A lone histidine stood out near one end of the binding site, on a mostly helical surface where leucines and alanines lay between charged and polar residues. The target was a DUF6616 family protein from an unclassified Methylobacterium, possibly a single domain of it, and the binder was an antibody Fv of 224 residues.

Target sequence: MSHYLIELYTAKPAWLALSQDEREHFLSAIDSAMPLLSKAGVEPMTFGRVDPSQRHPASHSFYAVWRCRDEAALEALVSGIAQSGWHDHFDTINACGEGVGLIDHLSQLGDLA

Starting design: VH: EVQLVQSGAEVKKPGASVKVSCKASGYSFSPLIMHWVRQAPGQGLEWMGRIFFPFDDTNYAQKFQGRVTMTRDTSISTAYMELSRLRSDDTAVYYCARINLDYWGQGTLVTVSS VL: QSVLTQPPSVSEAPRQRVTISCSGSSSNIGRLNIHWYQQLPGKAPKLLIYYANKRPAGVSDRFSGSKSGTSASLAISGLQSEDEADYYCAALDKSDGTVVFGGGTKLTVL

Co-folded model of the target and the binder:
């Protein structure tokens, strides 16, 4: 079953203090890891800015959605993000787990004790 | 800042194996990709292969396929390169380098002589 | 086989400009990420230029890179004696994480 990682994040002062060249250098390292993550079963689905004008908005500036082939791919992705130094530059919260379809999800909600 | 510290020089006989370690240290640092590159005395740089830390995925240069094994221990941010069935022409300085080869270890001299 | 060809040596006077070439093919230079490395005598290589023309933090703007067709170039202006080193181009294939180095160029500052 596919597993998913949803990230919400905001740049820290440490990121904002970097020059454009330093930011490009850091981002190029992430870019270099992406094909190998894909080989491991990690798919980048979508990324964007949080729209603060919507109801119940997150306080974070950005979001990312990732699909992973299995639990091992999810663990590799989460570990890889941590190992990259990402969290020194971005305050991030994660939601992750096994995905299900909408009908099965409604059953999960209905069956809550 | 970022440092890659390699194990010390080694002297080996032909037919033996050698295992070189490379420990990453610095602020919030762990390698995502570790490359191994060697340089025989007076010669150029020769890429040997790389390991991807998050998934333990490897890719070796064809010349070393069957003789090289690259491993990692993510808990101590350390990569290893083992080269077996050593020959005299394996005498070289062996370097580790992370990701886009942006940071390099200090090198480990391996001498193969009878 | 992917081959990157560099001149074995170049020399130039102090404060002048030198260019080091890296010749390849459409399958390597034309397609892949090209980087340049400086190796001072007895030292590990150091990244000078990545993605053909970008400098990492701490590298002097006297170093510049370019790429055109099947060739890449490293230029060093305002030559200093401490620039005497070996210089390598490299082609990085990010799709599988493989690397090919050029044969290296020894720079002498006369």
């Amino acid at each position: 079953m596919s597993h998913y990682l949803i990230e919400l994040y905001t740049a820290k002062p440490a990121w904002l203090a970097l020059s454009q060249d330093e930011r490009e250098h850091f981002l190029s390292a992430i870019d270099s890891a992406m094909p190998l993550l894909s080989k491991a079963g990690v798919e980048p689905m979508t990324f964007g800015r949080v729209d603060p004008s919507q109801r119940h908005p997150a306080s974070h500036s950005f979001y990312a959605v990732w699909r992973c082939r299995d639990e091992a791919a999810l663990e590799a992705l989460v570990s890889g993000i941590a190992q990259s130094g990402w969290h020194d530059h971005f305050d991030t919260i994660n939601a992750c787990g096994e995905g299900v379809g909408l009908i099965d999800h409604l059953s999960q909600l209905g069956d809550l004790a | 800042e970022v440092q890659l510290v390699q194990s010390g020089a080694e002297v080996k006989k032909p037919g033996a194996s050698v295992k070189v370690s490379c420990k990453a240290s610095g602020y919030s640092f762990s390698p995502l990709i570790m490359h191994w590159v060697r340089q025989a005395p007076g010669q150029g740089l020769e890429w040997m292969g790389r390991i991807f830390f998050p998934f333990d995925d490897t890719n070796y240069a064809q010349k070393f396929q069957g003789r090289v094994t690259m491993t990692r221990d993510t808990s101590i941010s350390t990569a290893y390169m083992e080269l077996s069935r050593l020959r005299s022409d394996d005498t070289a300085v062996y370097y580790c380098a992370r990701i886009n080869l942006d940071y390099w270890g200090q090198g480990t001299l391996v001498t193969v002589s009878s | 086989q992917s081959v990157l060809t560099q001149p074995p040596s170049v020399s130039e006077a102090p404060r002048q400009r030198v260019t080091i070439s890296c010749s390849g093919s459409s399958s390597n230079i034309g397609r892949l990420n090209i980087h340049w490395y400086q190796q001072l005598p007895g030292k590990a290589p150091k990244l000078l230029i990545y993605y053909a023309n970008k400098r990492p933090a701490g590298v002097s703007d006297r170093f510049s890179g370019s790429k055109s067709g099947t060739s890449a170039s490293l230029a060093i202006s305002g030559l200093q004696s401490e620039d005497e080193a070996d210089y390598y181009c490299a082609a990085l294939d990010k799709s599988d994480g493989t690397v090919v180095f050029g044969g290296g160029t020894k720079l002498t500052v006369l």

All structures and binding outcomes described here were computed, not measured. Heavy- and light-chain residues carry the prefixes H: and L:, and target residues carry none. Numbering runs sequentially along each chain and follows no antibody scheme.

In the starting model the histidine, His25, lay against H:Asp102 and L:Tyr50. CDR-H2 covered a hydrophobic patch formed by Leu36, Leu37, Ala40 and Ala76, while CDR-H1 reached Gly80, Gln83, Ser84 and Asp88. Salt bridges joined H:Asp57 to Lys39, L:Lys54 to Glu24, and L:Lys94 to Asp31. Each mutant was compared with the incumbent, the best design up to that point, beginning with this one.

## Mutant 1: H:L32E, L:A57R, L:G97D

Predicted binding was weaker with H:L32E, L:A57R and L:G97D, and the starting design stayed. H:Leu32 had rested against Gly80, Gln83 and Ser84, whereas L:Gly97 only grazed Leu36 and L:Ala57 had no consistent contact. The mutant could not be placed reliably on the target. Stripping water from carboxylates next to uncharged surface was a plausible cost, but no single change could be blamed.

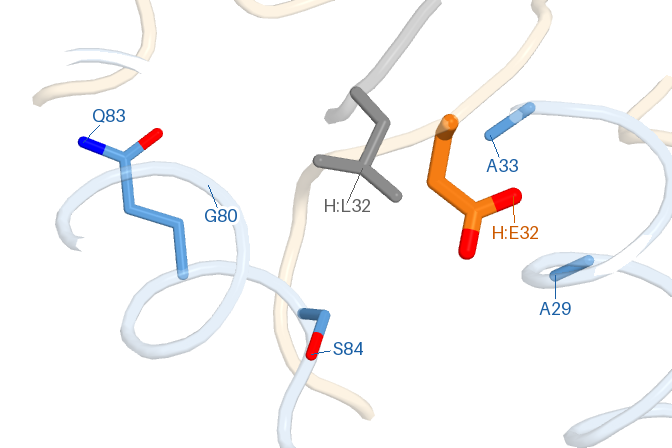
H:L32E near Gly80, Gln83 and Ser84, with the old side chain in gray, the new one in orange and target residues in blue. In every panel, a dashed line is a polar contact in that particular model; the discussion ignores those that don't recur across predictions.

## Mutant 2: H:F52R, L:Y51S

The pair H:F52R and L:Y51S was predicted to destabilize the complex severely and was dropped. H:Phe52 had covered Leu36 and Leu37, and L:Tyr51 had leaned on the target's Ser28. No dependable binding geometry emerged without them. Arginine probably made a poor partner for leucines, and serine offered far less surface than tyrosine, although the two effects were not separated.

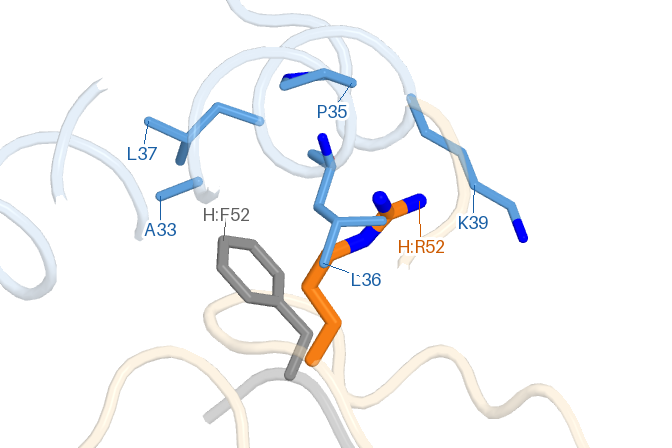
H:F52R laid onto the incumbent's pose, beside Ala33, Leu36, Leu37 and Lys39.

## Mutant 3: H:F52W, H:N100Y

With H:F52W and H:N100Y, the Fv was predicted to bind much more weakly, so neither change was kept. H:Phe52 had fitted against the leucine pair, and H:Asn100 had formed a hydrogen bond with Ser32. Both replacements were larger and may have crowded the helix, but the mutant's placement was too uncertain to show a clash at either position.

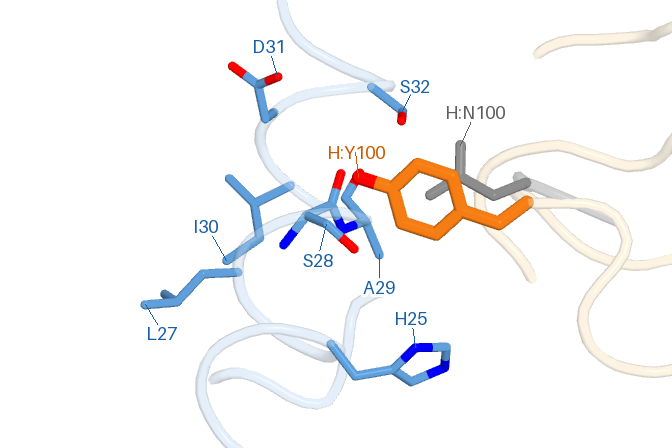
H:N100Y superimposed on the incumbent's pose, near the target's His25, Ser28, Ala29 and Ser32.

## Mutant 4: H:D102Y

H:D102Y alone was predicted to be strongly deleterious and was discarded. The aspartate had both lain against His25 and hydrogen-bonded to it, and with tyrosine there was no well-defined complex. A compact carboxylate is a good acceptor for a histidine NH, and the long aromatic side chain probably could not reproduce that geometry.

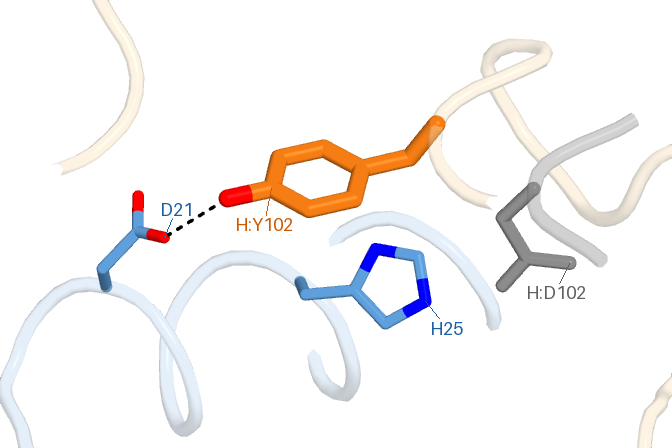
H:D102Y with Asp21 and His25.

## Mutant 5: H:F55Y

Predicted binding was much stronger with H:F55Y, and this mutant became the incumbent. The tyrosine kept the phenylalanine's contacts with Ala40 and Ala76, extended them to Leu36, and formed a hydrogen bond with the Leu36 backbone. Nearby, H:Phe52 gained contact with Ala33. The added hydroxyl appeared to fasten the loop to the helix without giving up any nonpolar contact.

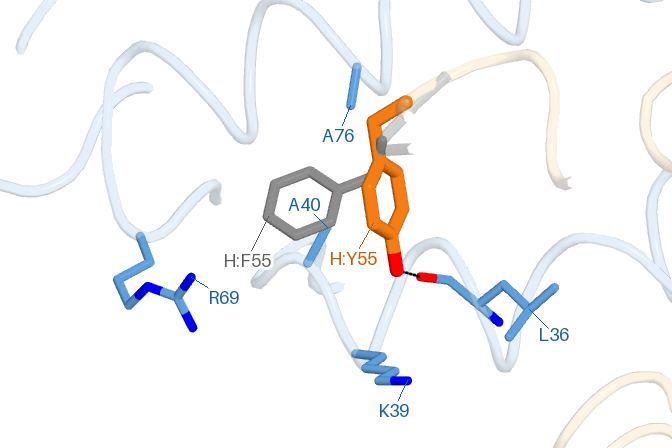
H:F55Y among Leu36, Lys39, Ala40 and Ala76.

## Mutant 6: H:S30N, H:F53Y, L:D96G

Together, H:S30N, H:F53Y and L:D96G were predicted to be neutral, and they were not carried forward. H:Asn30 still touched Gln83 and hydrogen-bonded to its backbone, but lacked the serine's bond between the two main chains. The residues at H:53 and L:96 were marginal to the interface before and after. The salt bridge from H:Asp57 to Lys39 also disappeared, suggesting that it was either dispensable or compensated.

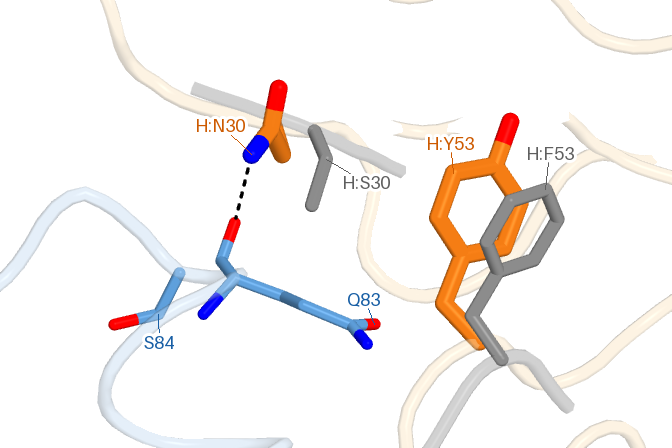
H:S30N and H:F53Y beside Gln83 and Ser84.

## Mutant 7: H:Y55W, H:D57E, L:Y51T

The predicted effect of H:Y55W, H:D57E and L:Y51T was strongly negative, and the incumbent stood. Tryptophan removed the hydroxyl from the residue that bonded to the Leu36 backbone, glutamate lengthened the partner of Lys39, and threonine replaced a ring that skimmed the target's Ser28, Asp31 and Ser32. Extra bulk in CDR-H2 may have disturbed the fit, but with no trustworthy model of the complex the cause remained open.

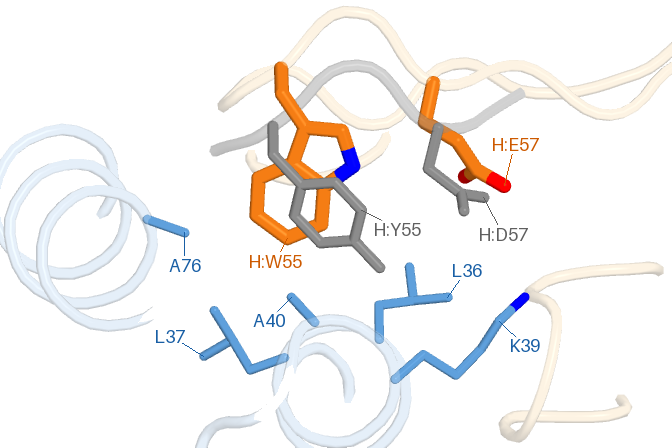
H:Y55W and H:D57E near Leu36, Lys39, Ala40 and Ala76.

## Mutant 8: H:F52L

The H:F52L mutant was predicted to bind far more weakly and was set aside. Phenylalanine had spanned Ala33, Leu36 and Leu37, while the leucine variant found no settled position on the target. This single change suggested that hydrophobicity was not enough. The size and flat shape of the phenyl ring seemed to matter, consistent with the earlier mutants containing arginine or tryptophan here.

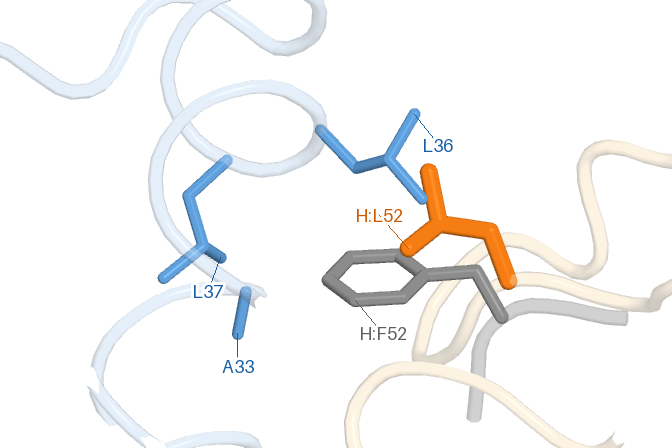
H:F52L overlaid on the incumbent's pose, with Ala33, Leu36 and Leu37.

## Mutant 9: H:P54N

H:P54N was predicted to destabilize the complex greatly, and the proline stayed. It had sat against Gly80, where the absence of a side chain allows a close approach to the helix. The asparagine's contacts could not be established. It probably gave up both a snug nonpolar fit and the backbone restraint that proline imposes on a loop.

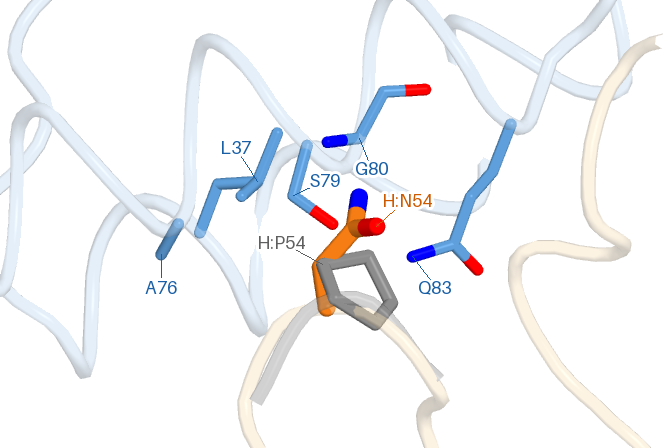
H:P54N laid onto the incumbent's pose, near Ala76, Ser79 and Gly80.

## Mutant 10: H:N100I, L:G97L

The combination of H:N100I and L:G97L was predicted to be beneficial, and both changes entered the incumbent. H:Ile100 lost the hydrogen bond to Ser32 and only brushed that residue and His25. L:Leu97, however, lay against Ser32 and Leu36, where glycine had made no lasting contact. H:Ile33 gained contact with Ala33, and L:Tyr50 met His25 and bonded to its backbone, while L:Lys94 lost contact with Ser32. New nonpolar packing may have outweighed the lost bond, though neither change was tested alone.

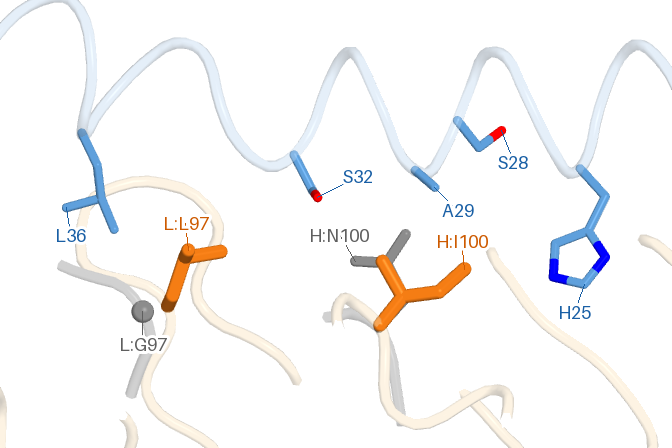
H:N100I and L:G97L with His25, Ser32 and Leu36.

## Mutant 11: L:S95E

With L:S95E the design was predicted to bind more tightly, and the change was kept. The serine had just reached Pro35, and the glutamate made only glancing contact with Pro35 and Leu36. Elsewhere, H:Pro54 gained packing against Ser79 and L:Lys54 against Glu24, while H:Ser28 lost packing against Asp88 and L:Leu97 against Ser32. These shifts did not clearly explain the gain.

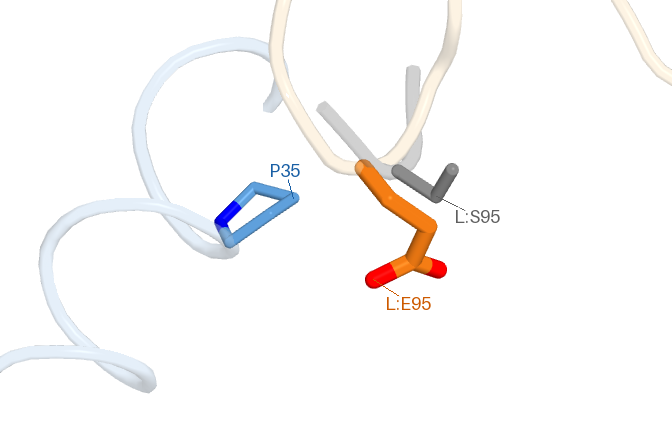
L:S95E beside Pro35.

## Mutant 12: H:P31I

Predicted binding was essentially unchanged by H:P31I, which was not adopted. Proline had scarcely met Gln83, whereas isoleucine formed a main-chain hydrogen bond with the Gln83 backbone, and H:Ser30 gained contact with Ser84. Replacing proline frees a backbone NH but also loosens the loop, so the effects may have cancelled.

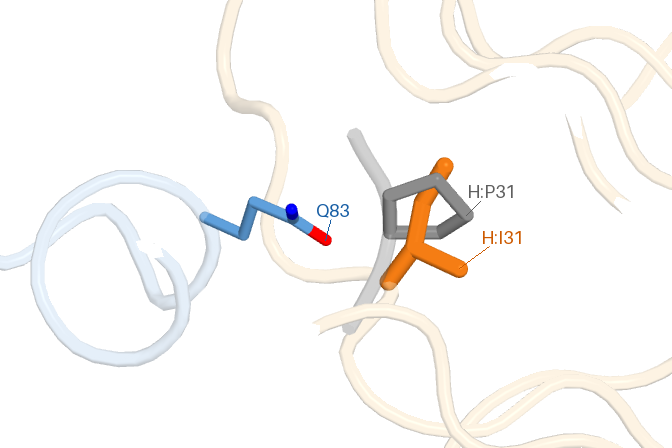
H:P31I beside Gln83.

## Mutant 13: H:I33L, H:M34A, H:Y55T

For H:I33L, H:M34A and H:Y55T, the predicted effect was positive, and all three passed into the incumbent. The contacts did not account for this. H:Thr55 lost the tyrosine's hydrogen bond and only grazed Ala40 and Ala76. H:Leu33 traded packing against Ala33 for a light touch on Leu36, and neither residue at H:34 engaged the target consistently. H:Leu32 also lost Ala33, and H:Pro54 lost Ser79. An adjustment within the antibody was possible, and in this setting the tyrosine was evidently not required.

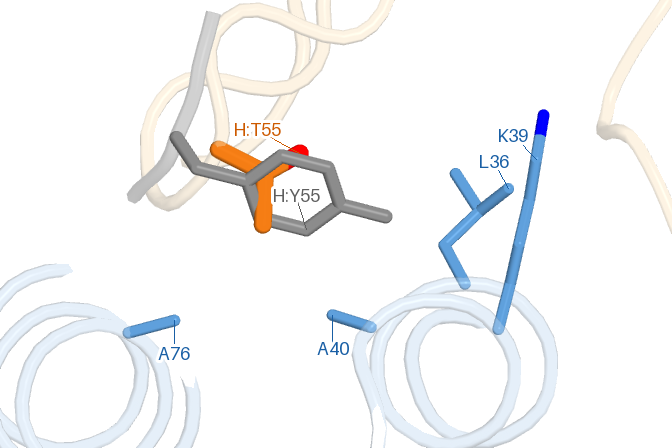
H:Y55T among Leu36, Lys39, Ala40 and Ala76.

## Mutant 14: H:Y27A, H:P54D

H:Y27A with H:P54D was predicted to be highly deleterious, and the pair was rejected. H:Tyr27 had made little contact with Asp88, but H:Pro54 had nestled against Ala76 and Gly80. The mutant yielded no reliable pose. A carboxylate on that nonpolar surface was the likelier cause, given the result for H:P54N, although removing the tyrosine could also have unsettled CDR-H1.

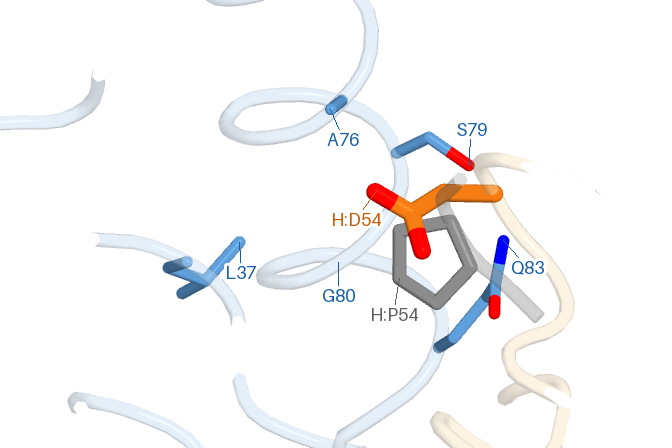
H:P54D superimposed on the incumbent's pose, near Leu37, Ala76 and Gly80.

## Mutant 15: H:F29W, H:F53L

The mutant carrying H:F29W and H:F53L was predicted to bind about as tightly as the incumbent and did not replace it. Tryptophan retained the contacts with Ser84 and Gly85 and added a hydrogen bond to Asp88, while H:Leu33 settled against Leu36. Position H:53 remained on the fringe of Gln83. A bond at the rim competes with water, which may be why this one brought no evident gain.

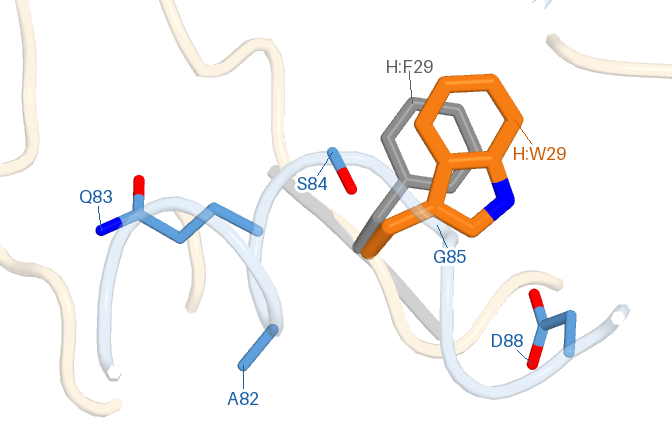
H:F29W with Ser84, Gly85 and Asp88.

## Mutant 16: H:S30T, H:P31I, H:I99T

The predicted effect of H:S30T, H:P31I and H:I99T was negligible, leaving the incumbent in place. H:Thr30 stayed against Gln83, with its hydrogen bond now going to the backbone, and H:Ile31 came just within reach of the same residue. H:Thr99 contacted Ala29 in place of Ala33, which H:Leu32 picked up. Contacts seemed to have been redistributed with little net change.

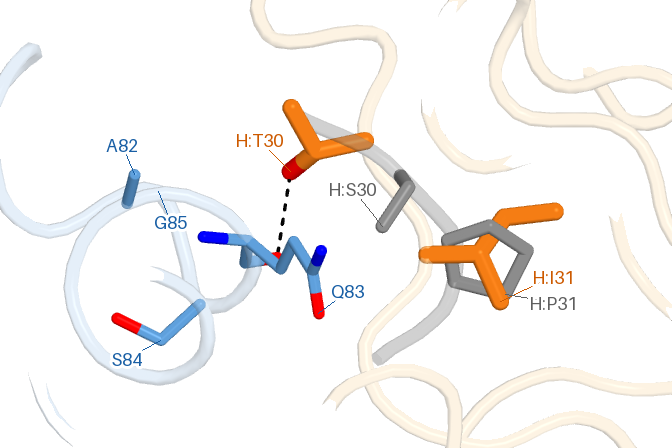
H:S30T and H:P31I near Ala82, Gln83, Ser84 and Gly85.

## Mutant 17: H:P31I

Tested alone on the newer incumbent, H:P31I was again predicted to be neutral and was not retained. The proline had no persistent target contact, and the isoleucine merely brushed Gln83, without the backbone bond seen in mutant 12. The choice between these two residues appeared to matter little.

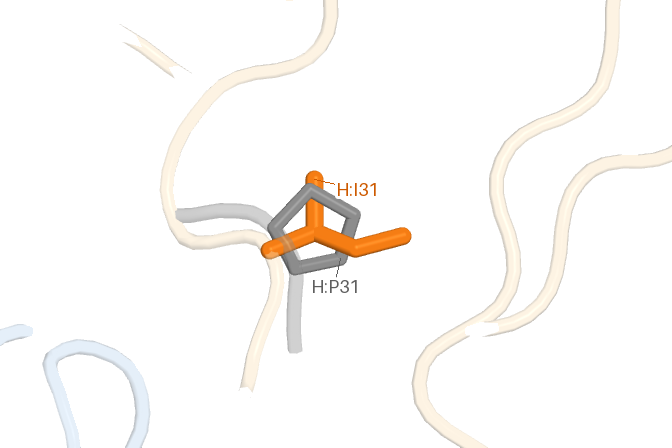
H:P31I, with no target residue close enough to be drawn.

## The resulting design and the target's preferences

The best design overall was mutant 13: VH: EVQLVQSGAEVKKPGASVKVSCKASGYSFSPLLAHWVRQAPGQGLEWMGRIFFPTDDTNYAQKFQGRVTMTRDTSISTAYMELSRLRSDDTAVYYCARIILDYWGQGTLVTVSS VL: QSVLTQPPSVSEAPRQRVTISCSGSSSNIGRLNIHWYQQLPGKAPKLLIYYANKRPAGVSDRFSGSKSGTSASLAISGLQSEDEADYYCAALDKEDLTVVFGGGTKLTVL

It differed from the start by H:I33L, H:M34A, H:F55T (by way of tyrosine), H:N100I, L:S95E and L:G97L. Its predicted binding was much stronger than that of the starting design, and its interface was modelled with confidence.

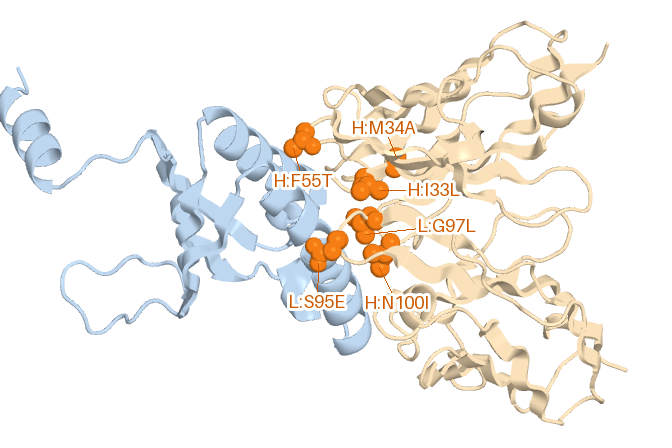
The whole final complex, with the target in pale blue, the binder in pale orange and the side chains that differ from the start as orange spheres.

The predictions most clearly favored keeping three residues, each supported by a single-change mutant. These were phenylalanine at H:52 over Ala33, Leu36 and Leu37, proline at H:54 against Ala76 and Gly80, and aspartate at H:102 bonded to His25. In the final model, H:Tyr103 and L:Tyr50 also flanked the histidine.

Around that core, the favored design had leucine at L:97 against Ser32 and Leu36, introduced together with isoleucine at H:100, and leucine at H:32 against Gly80 and Ser84. An aromatic ring at H:29 and a small hydrogen-bonding residue at H:30 suited the stretch from Gln83 to Gly85. Salt bridges from H:Asp57 to Lys39 and from L:Lys54 to Glu24 were present, though their worth was never isolated, and glutamate was preferred to serine at L:95 for no clear structural reason. At H:55 the predictions favored tyrosine over phenylalanine, and then threonine in company with H:Leu33 and H:Ala34. Positions H:31, H:53 and H:99 tolerated the changes tried.

The predictions disfavored replacing H:Phe52, even with leucine, putting a polar residue at H:54, and putting a bulky ring at H:102. On the less direct evidence of combined changes, they also argued against acids at H:32 and L:97, tryptophan at H:55, tyrosine at H:100, and small side chains in place of L:Tyr51.